# A nanobody against an Acidobacteriota cupin

The site on this cupin from Acidobacteriota posed a problem of mixed chemistry. Nonpolar side chains on its strands and loops lay among lysines and exposed backbone groups, so a binder had to cover greasy surface while leaving polar atoms with hydrogen-bond partners.

Target sequence, possibly one domain of the protein: MQNIEFIGTLELGGEISAVENKNARQLFNGVRRQIMEVTLSGEAVLPKHKAAEPITVLCLAGKGVFLAGEELQEEQILETGTLITLEANVPHEVIAKPGLRILVTKFKQDQS

Starting nanobody: EVQLVESGGGLVQAGGSLRLSCVASGIDLENYLMAWYRQPPGNERDWVATIVKDKTSYADSVKGRFTVSRDNAKNTLYLQMNSLEPEDTATYYCWDFQEMIWGQGTLVTVSS

Predicted complex (target, then binder):
Amino acid sequence: MQNIEFIGTLELGGEISAVENKNARQLFNGVRRQIMEVTLSGEAVLPKHKAAEPITVLCLAGKGVFLAGEELQEEQILETGTLITLEANVPHEVIAKPGLRILVTKFKQDQS
Amino acid sequence: EVQLVESGGGLVQAGGSLRLSCVASGIDLENYLMAWYRQPPGNERDWVATIVKDKTSYADSVKGRFTVSRDNAKNTLYLQMNSLEPEDTATYYCWDFQEMIWGQGTLVTVSS
């Protein structure tokens, strides 16, 4: 009986392109969680926005800043290994300095 | 429930134009961080354009040729594609950063 879905072995560290890009790659999408790999390069910014469900963010490579709150008053530096969590509907902005690759896991409500 | 439906794809000769539409239901697009991505045959999805409120950004490969826009009254995201090249051949997807969902895609084929 197969209960494990192998997604892949994710690369930690490494160089990120200097060309501006906002790559989003879906690694998994299931009933209770979705996993995305987001690469921001060339000093790219994901401007202030909200996620509809709670998320975690793990920095896989590079360096950046995660800003959160209604006035973006909370700041967390992202570097390889940094792990944060964020409640649903909290405004946030992500800034690559100059390149950042993150793993974003979204936690879905139970569908019954 | 949230859904995104892309349309407007088709076969077009090089140098031609197409306008893609992404109709959203279950959300109000006005303040959402939205994007267009494309997946060329046999390749991964590439970022094309991002829009939030009145701020837009584009991948270098499409700057000056593609324009992203939004009609809030119709809850619809648009991608105007001009001066199309064979390299623009791909399935085009709209993406919602808040709900982290894709549409089903619309195929654009540019013939030489």
């Amino acid at each position: 009986m197969q209960n494990i879905e192998f997604i892949g072995t994710l690369e930690l560290g490494g160089e990120i392109s200097a060309v501006e890009n906002k790559n989003a790659r879906q690694l998994f999408n299931g009933v209770r969680r979705q996993i995305m790999e987001v690469t921001l390069s060339g000093e790219a910014v994901l401007p202030k926005h909200k996620a509809a469900e709670p998320i975690t963010v793990l920095c896989l490579a590079g360096k950046g800043v995660f800003l959160a709150g209604e006035e973006l008053q909370e700041e967390q530096i992202l570097e390889t290994g940094t792990l944060i969590t964020l409640e649903a509907n909290v405004p946030h902005e992500v800034i690559a300095k100059p390149g950042l690759r993150i793993l974003v896991t979204k936690f879905k409500q139970d569908q019954s | 429930e949230v859904q995104l439906v892309e349309s407007g794809g088709g076969l077009v000769q090089a140098g031609g134009s197409l306008r893609l539409s992404c109709v959203a239901s279950g959300i109000d697009l006005e303040n959402y961080l939205m994007a267009w991505y494309r997946q060329p045959p046999g390749n991964e999805r590439d970022w094309v354009a991002t829009i939030v409120k009145d701020k837009t950004s584009y991948a270098d490969s499409v700057k000056g040729r593609f324009t992203v826009s939004r009609d809030n009254a119709k809850n619809t995201l648009y991608l105007q594609m001009n001066s199309l090249e064979p390299e623009d051949t791909a399935t085009y997807y709209c993406w919602d950063f808040q709900e982290m969902i894709w549409g089903q895609g619309t195929l654009v084929t540019v013939s030489s």

Residues were numbered sequentially along each chain, not by an antibody scheme. All structures and binding outcomes here were computed, and none was measured. Each candidate carried changes to the template, the best nanobody up to that point.

In the starting model, the binder's Leu33 lay against the target's loop residues Leu46, Pro47 and His49, with binder Val52 also touching Pro47. Binder Tyr37 and Trp47 covered the target strand from Asn21 to Ala24, where Ser57 hydrogen-bonded to target Lys22. CDR3 reached the target's Met36, Val104 and neighbouring residues.

## CDR3 and the CDR2 contact with target Lys22

The candidate with W95Y, F97E and M100N was predicted to bind worse than the template. In the template, these CDR3 positions had supplied nonpolar contact: Trp95 with target Met36, Phe97 with target Leu46, and Met100 with target Val104 and Lys106. The variant could not be placed reliably, plausibly because smaller or more polar side chains covered that surface poorly.

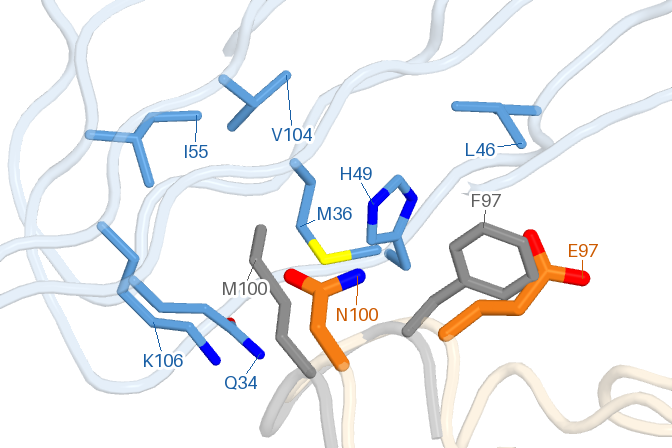
M100N and F97E near target Gln34, Leu46, Val104 and Lys106, with old side chains gray, new ones orange and target residues blue. Each close-up shows one of several predicted models, with close polar atoms joined by dashes; the text follows the consensus of the predictions, so the two can differ.

Modelled with the target, the T50M, Q98E and E99Q variant appeared to be a weaker binder. Thr50 in CDR2 had only grazed target Lys22, while Gln98 and Glu99 had made backbone hydrogen bonds to target Ala52 and Lys106, respectively. Side-chain swaps need not break such bonds, and without a dependable model the cause remained unclear.

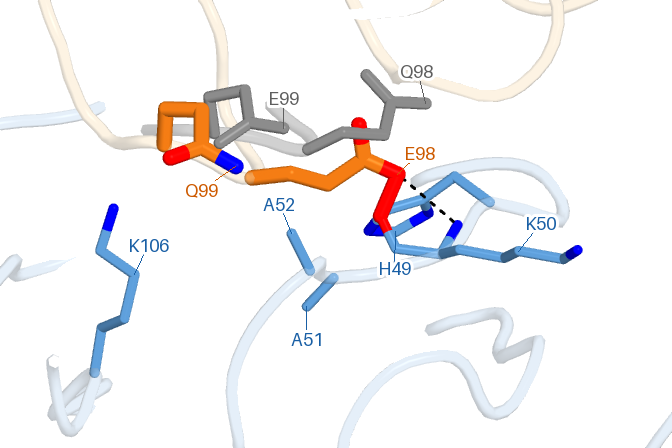
Q98E and E99Q beside target Lys50, Ala52 and Lys106.

T50Y with S57W was predicted to be strongly unfavorable for binding. Both CDR2 positions had faced target Lys22, and Ser57 had hydrogen-bonded to it. No convincing complex emerged. The aromatic rings may have crowded the lysine while removing its serine partner.

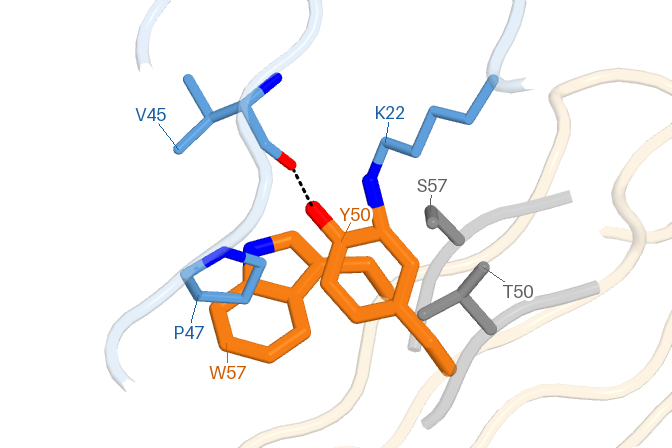
T50Y and S57W around target Lys22, Val45 and Pro47.

Between the W95S, F97L and E99D candidate and the template, the computed advantage went to the template by a wide margin. The changes stripped away the rings that had met target Met36 and Leu46 and shortened the acid at binder position 99. The variant's position was uncertain, and lost aromatic surface was a likely contributor.

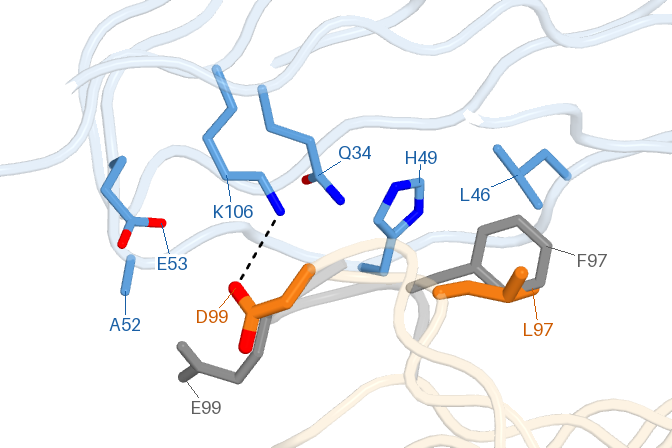
E99D and F97L near target Leu46, Ala52 and Lys106.

T50W with S57Q scored far worse than the template in predicted binding. Again, larger residues replaced the small pair facing target Lys22, and no trustworthy arrangement was found. Glutamine can hydrogen-bond, so either its length or the tryptophan's bulk may have been the obstacle.

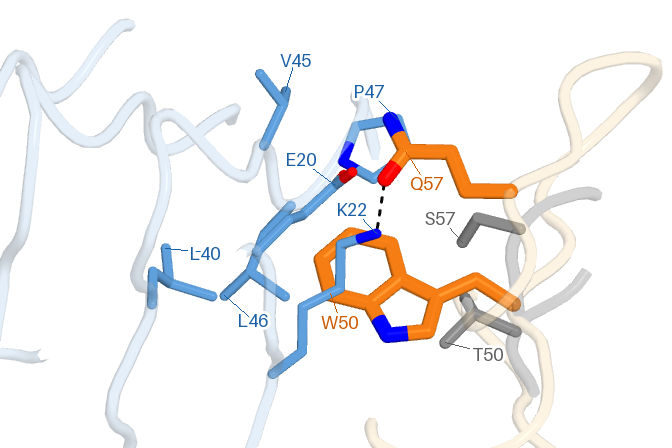
T50W and S57Q near target Glu20, Lys22 and Pro47.

## The target's Leu46–Ala52 loop and neighbouring strands

The L33H and Q98N variant seemed a weaker binder when modelled. Leu33 in CDR1 had fitted against target Leu46, Pro47 and His49, and Gln98 had rested on target Lys50. The complex was left unresolved. A flat, polar histidine may have matched that loop less well than leucine, although the shortened amide could also have mattered.

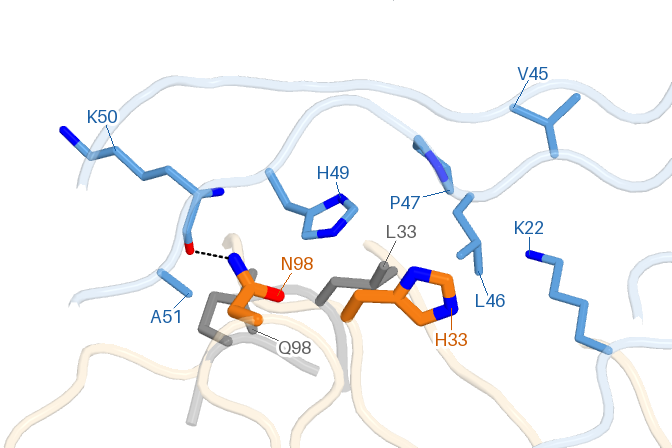
Q98N and L33H along target Leu46, Pro47, His49 and Lys50.

S57T with E99D was unfavorable for predicted binding. Both changes were conservative: threonine kept the hydroxyl that had engaged target Lys22, and aspartate kept the charge of Glu99, whose backbone had bonded to target Lys106. Even so, the variant found no reliable placement, a result the old contacts did not explain.

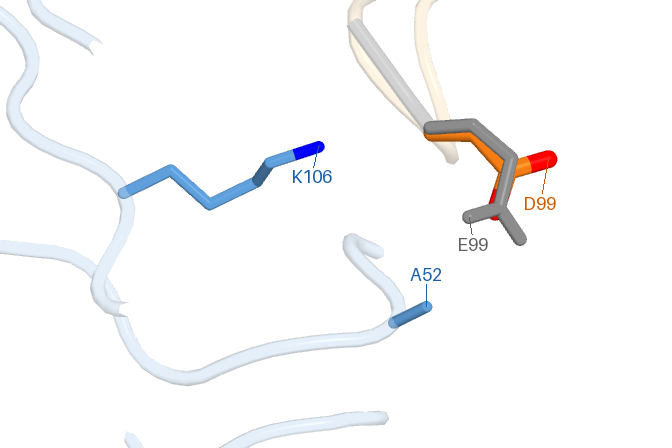
E99D beside target Ala52 and Lys106.

E99Y with M100Y roughly tied with the template in computed binding. The backbone hydrogen bonds from these positions to target Lys106 and Gln34 survived. Tyr99 added contact with target Ala52, and Tyr100 reached target Met36 as well as Val104 and Lys106, while binder Gln98 lost touch with target Lys50. This end of CDR3 apparently had room for rings, but the candidate was not carried forward.

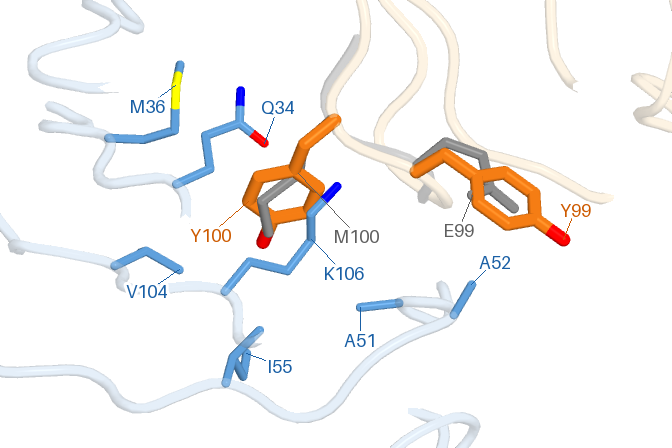
M100Y and E99Y among target Gln34, Met36, Ala52, Val104 and Lys106.

L33Y with Q98W came out far worse than the template in the binding prediction. Large rings replaced the leucine beside target Pro47 and the glutamine beside target Lys50, and the complex could not be modelled with confidence. Added bulk at either position may have held the binder off the loop.

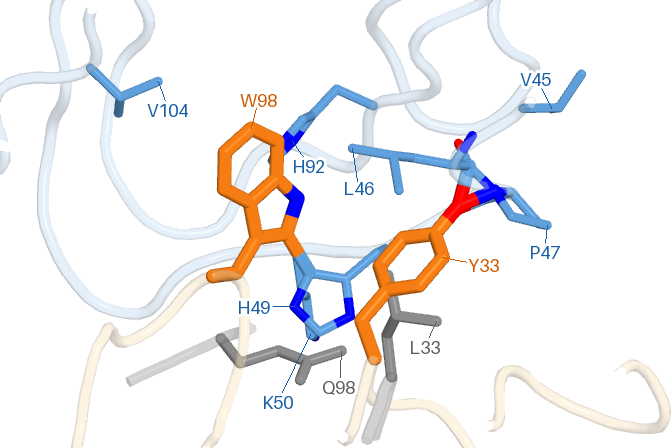
Q98W and L33Y near target Leu46, Pro47, His49 and Lys50.

The modelled L33Q, S57R and M100E variant looked a much weaker binder. It put polar groups where Leu33 and Met100 had covered target Leu46 and Val104, and a positive charge where Ser57 had met target Lys22. Poor burial and charge repulsion were both plausible, but no credible structure was available to separate them.

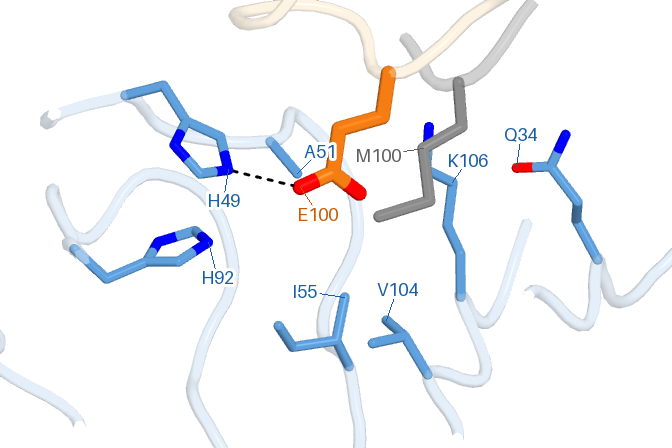
M100E near target Gln34, Val104 and Lys106.

Q98K with M100L was predicted to be highly unfavorable for binding. Lysine brought a positive charge to the position that had touched target Lys50. Leucine stayed nonpolar, but its branched shape may have fitted target Val104 and Lys106 less well than methionine. The variant's placement was too uncertain to test either idea.

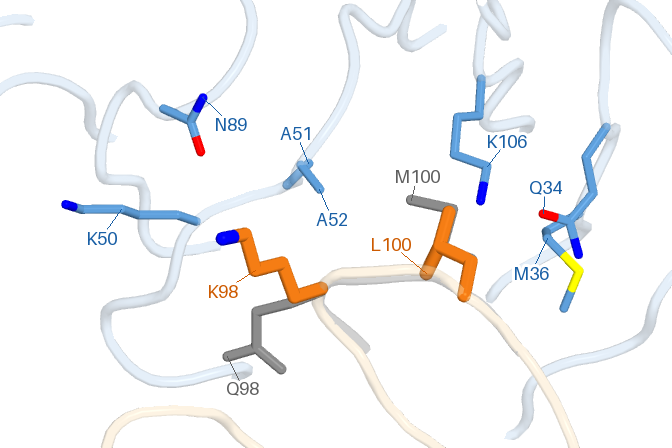
M100L and Q98K, laid onto the earlier design's pose, near target Gln34, Lys50 and Lys106.

For V52I with Q98S, the predicted advantage went to the variant, which became the template. Ile52 in CDR2 kept the contact with target Pro47 and extended to His49. Ser98 gave up glutamine's contact with target Lys50 and the backbone bond to Ala52, and instead hydrogen-bonded to the Lys50 backbone. Binder Glu99 gained a hydrogen bond to the target's Ala52 backbone, while binder Tyr37 and Met100 settled against target Lys22 and Gln34, respectively. A closer fit along the loop seemed likely, though neither change could be credited alone.

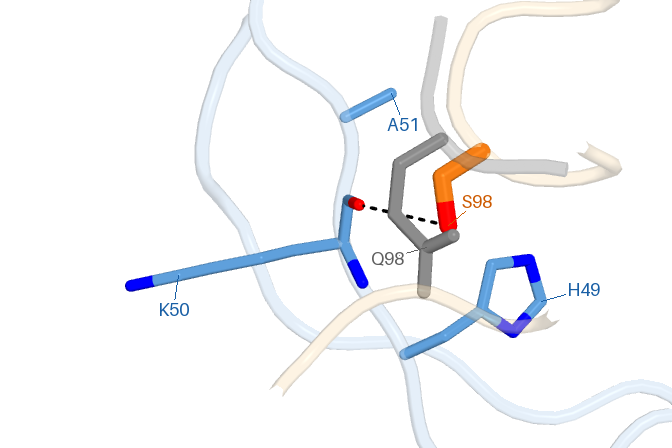
Q98S beside target His49, Lys50 and Ala51.

## The target's Asn21–Ala24 strand and the surrounding CDRs

D28S with F97W was computed to bind better than the template, and both changes were kept. Position 28 in CDR1 made no lasting target contact before or after. Phe97 had touched only target Leu46, whereas Trp97 also reached Ala24 and Val38. The larger ring bridging loop and strands was the likelier source of the gain, although it was not tested separately.

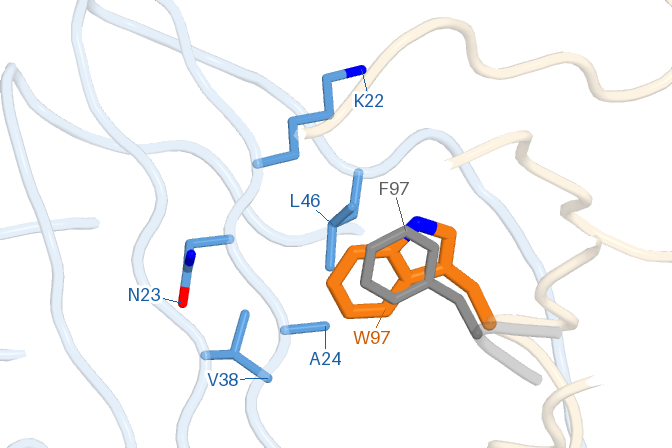
F97W among target Ala24, Val38 and Leu46.

In the modelled complex, the L33F and T50I variant appeared to be a far weaker binder. Phe33 retained target Leu46 and Pro47 but lost His49, and Ile50 pressed against target Lys22, which threonine had merely brushed. Binder Tyr37 traded its hydrogen bond to the Lys22 backbone for bonds to target Asn23 and the Ala24 backbone. Binder Trp47 lost target Glu20 and Lys22, while Trp97 picked up Asn23. The extra bulk seemed to have shifted the binder along the strand, and the new contacts did not compensate.

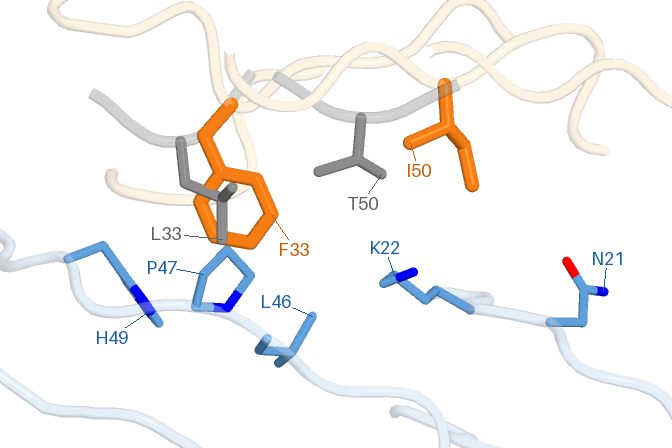
L33F and T50I near target Lys22, Leu46, Pro47 and His49.

L33M with E99Q was strongly unfavorable for predicted binding. Met33 touched target Leu46 and His49 but missed Pro47. Gln99 kept the backbone bond to target Lys106 and removed a negative charge near target Glu53, but lost the bond to the Ala52 backbone. Binder Trp47 and Asp60 drew away from target Glu20, and Met100 stopped resting on target Gln34. Relief from like charges apparently did not make up for the looser fit.

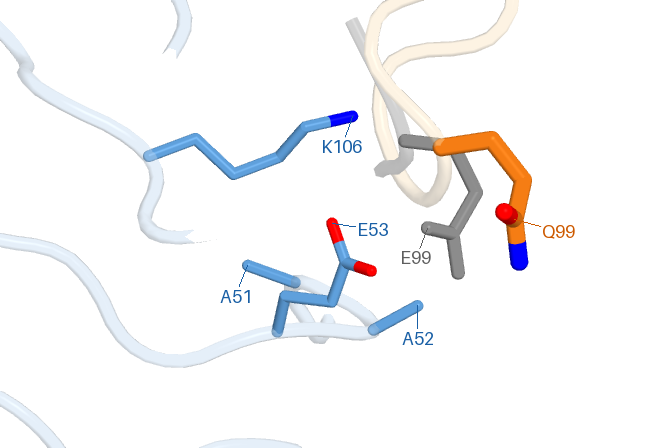
E99Q beside target Ala52, Glu53 and Lys106.

Against the template, the candidate with N31D, Y32H and T56K held the computed advantage and was adopted. None of these CDR1 and CDR2 positions touched the target consistently, before or after. The only new contact was between framework Trp102 and target Ala24. An indirect effect on loop shape was possible, but the contacts did not account for the gain.

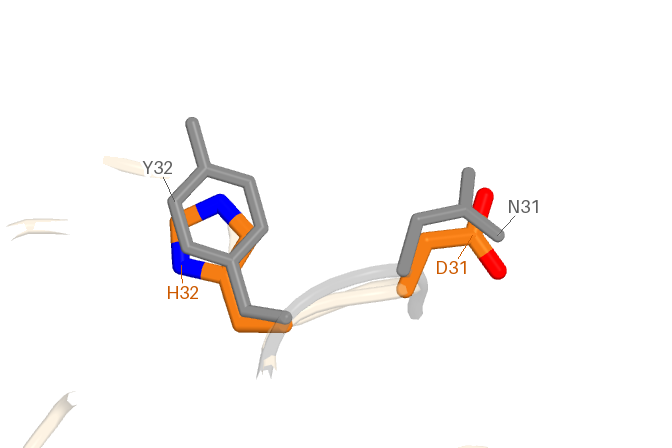
N31D and Y32H, with no target residue close enough to be drawn.

## The whole interface

The best design overall carried D28S, N31D, Y32H, V52I, T56K, F97W and Q98S. It was predicted to bind far better than the starting nanobody, with a confidently modelled interface.

Final nanobody: EVQLVESGGGLVQAGGSLRLSCVASGISLEDHLMAWYRQPPGNERDWVATIIKDKKSYADSVKGRFTVSRDNAKNTLYLQMNSLEPEDTATYYCWDWSEMIWGQGTLVTVSS

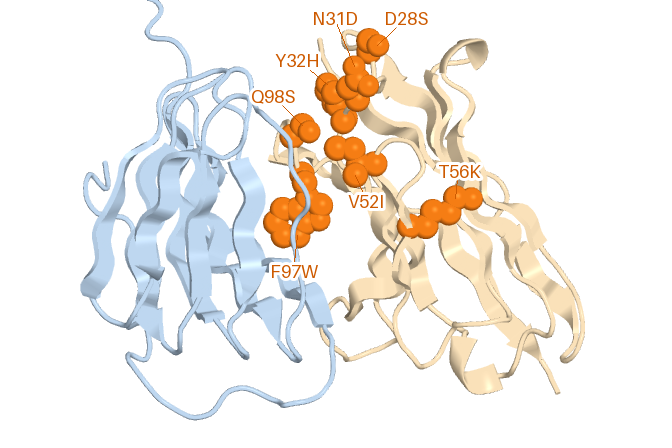
The final complex, with the target pale blue, the binder pale orange and side chains that differ from the start shown as orange spheres.

The predictions favored close nonpolar cover of the target's Leu46, Pro47 and His49, provided by binder Leu33 and Ile52. They also favored large aromatics in CDR3, with Trp95 on target Met36 and Trp97 spanning Ala24, Val38 and Leu46. Binder position 100 suited methionine, or tyrosine alongside Tyr99, over target Met36, Val104 and Lys106. Framework Tyr37, Trp47 and Trp102 covered the target from Glu20 to Ala24.

The favored polar contacts came from small hydroxyl residues, Ser57 at target Lys22 and Ser98 at the Lys50 backbone, and from the backbone of binder positions 99 and 100, which bonded to target Lys106 and Gln34.

Predicted binding fell in every candidate that replaced Leu33 or Ser57, enlarged Thr50, shrank the aromatics at 95 or 97, or put a charge or large ring at 98. These changes always came with others, so the blame on any one position remained an inference. Taken together, the predictions favored keeping the binder compact around target Lys22 and placing its bulk on the nonpolar surface beneath CDR3.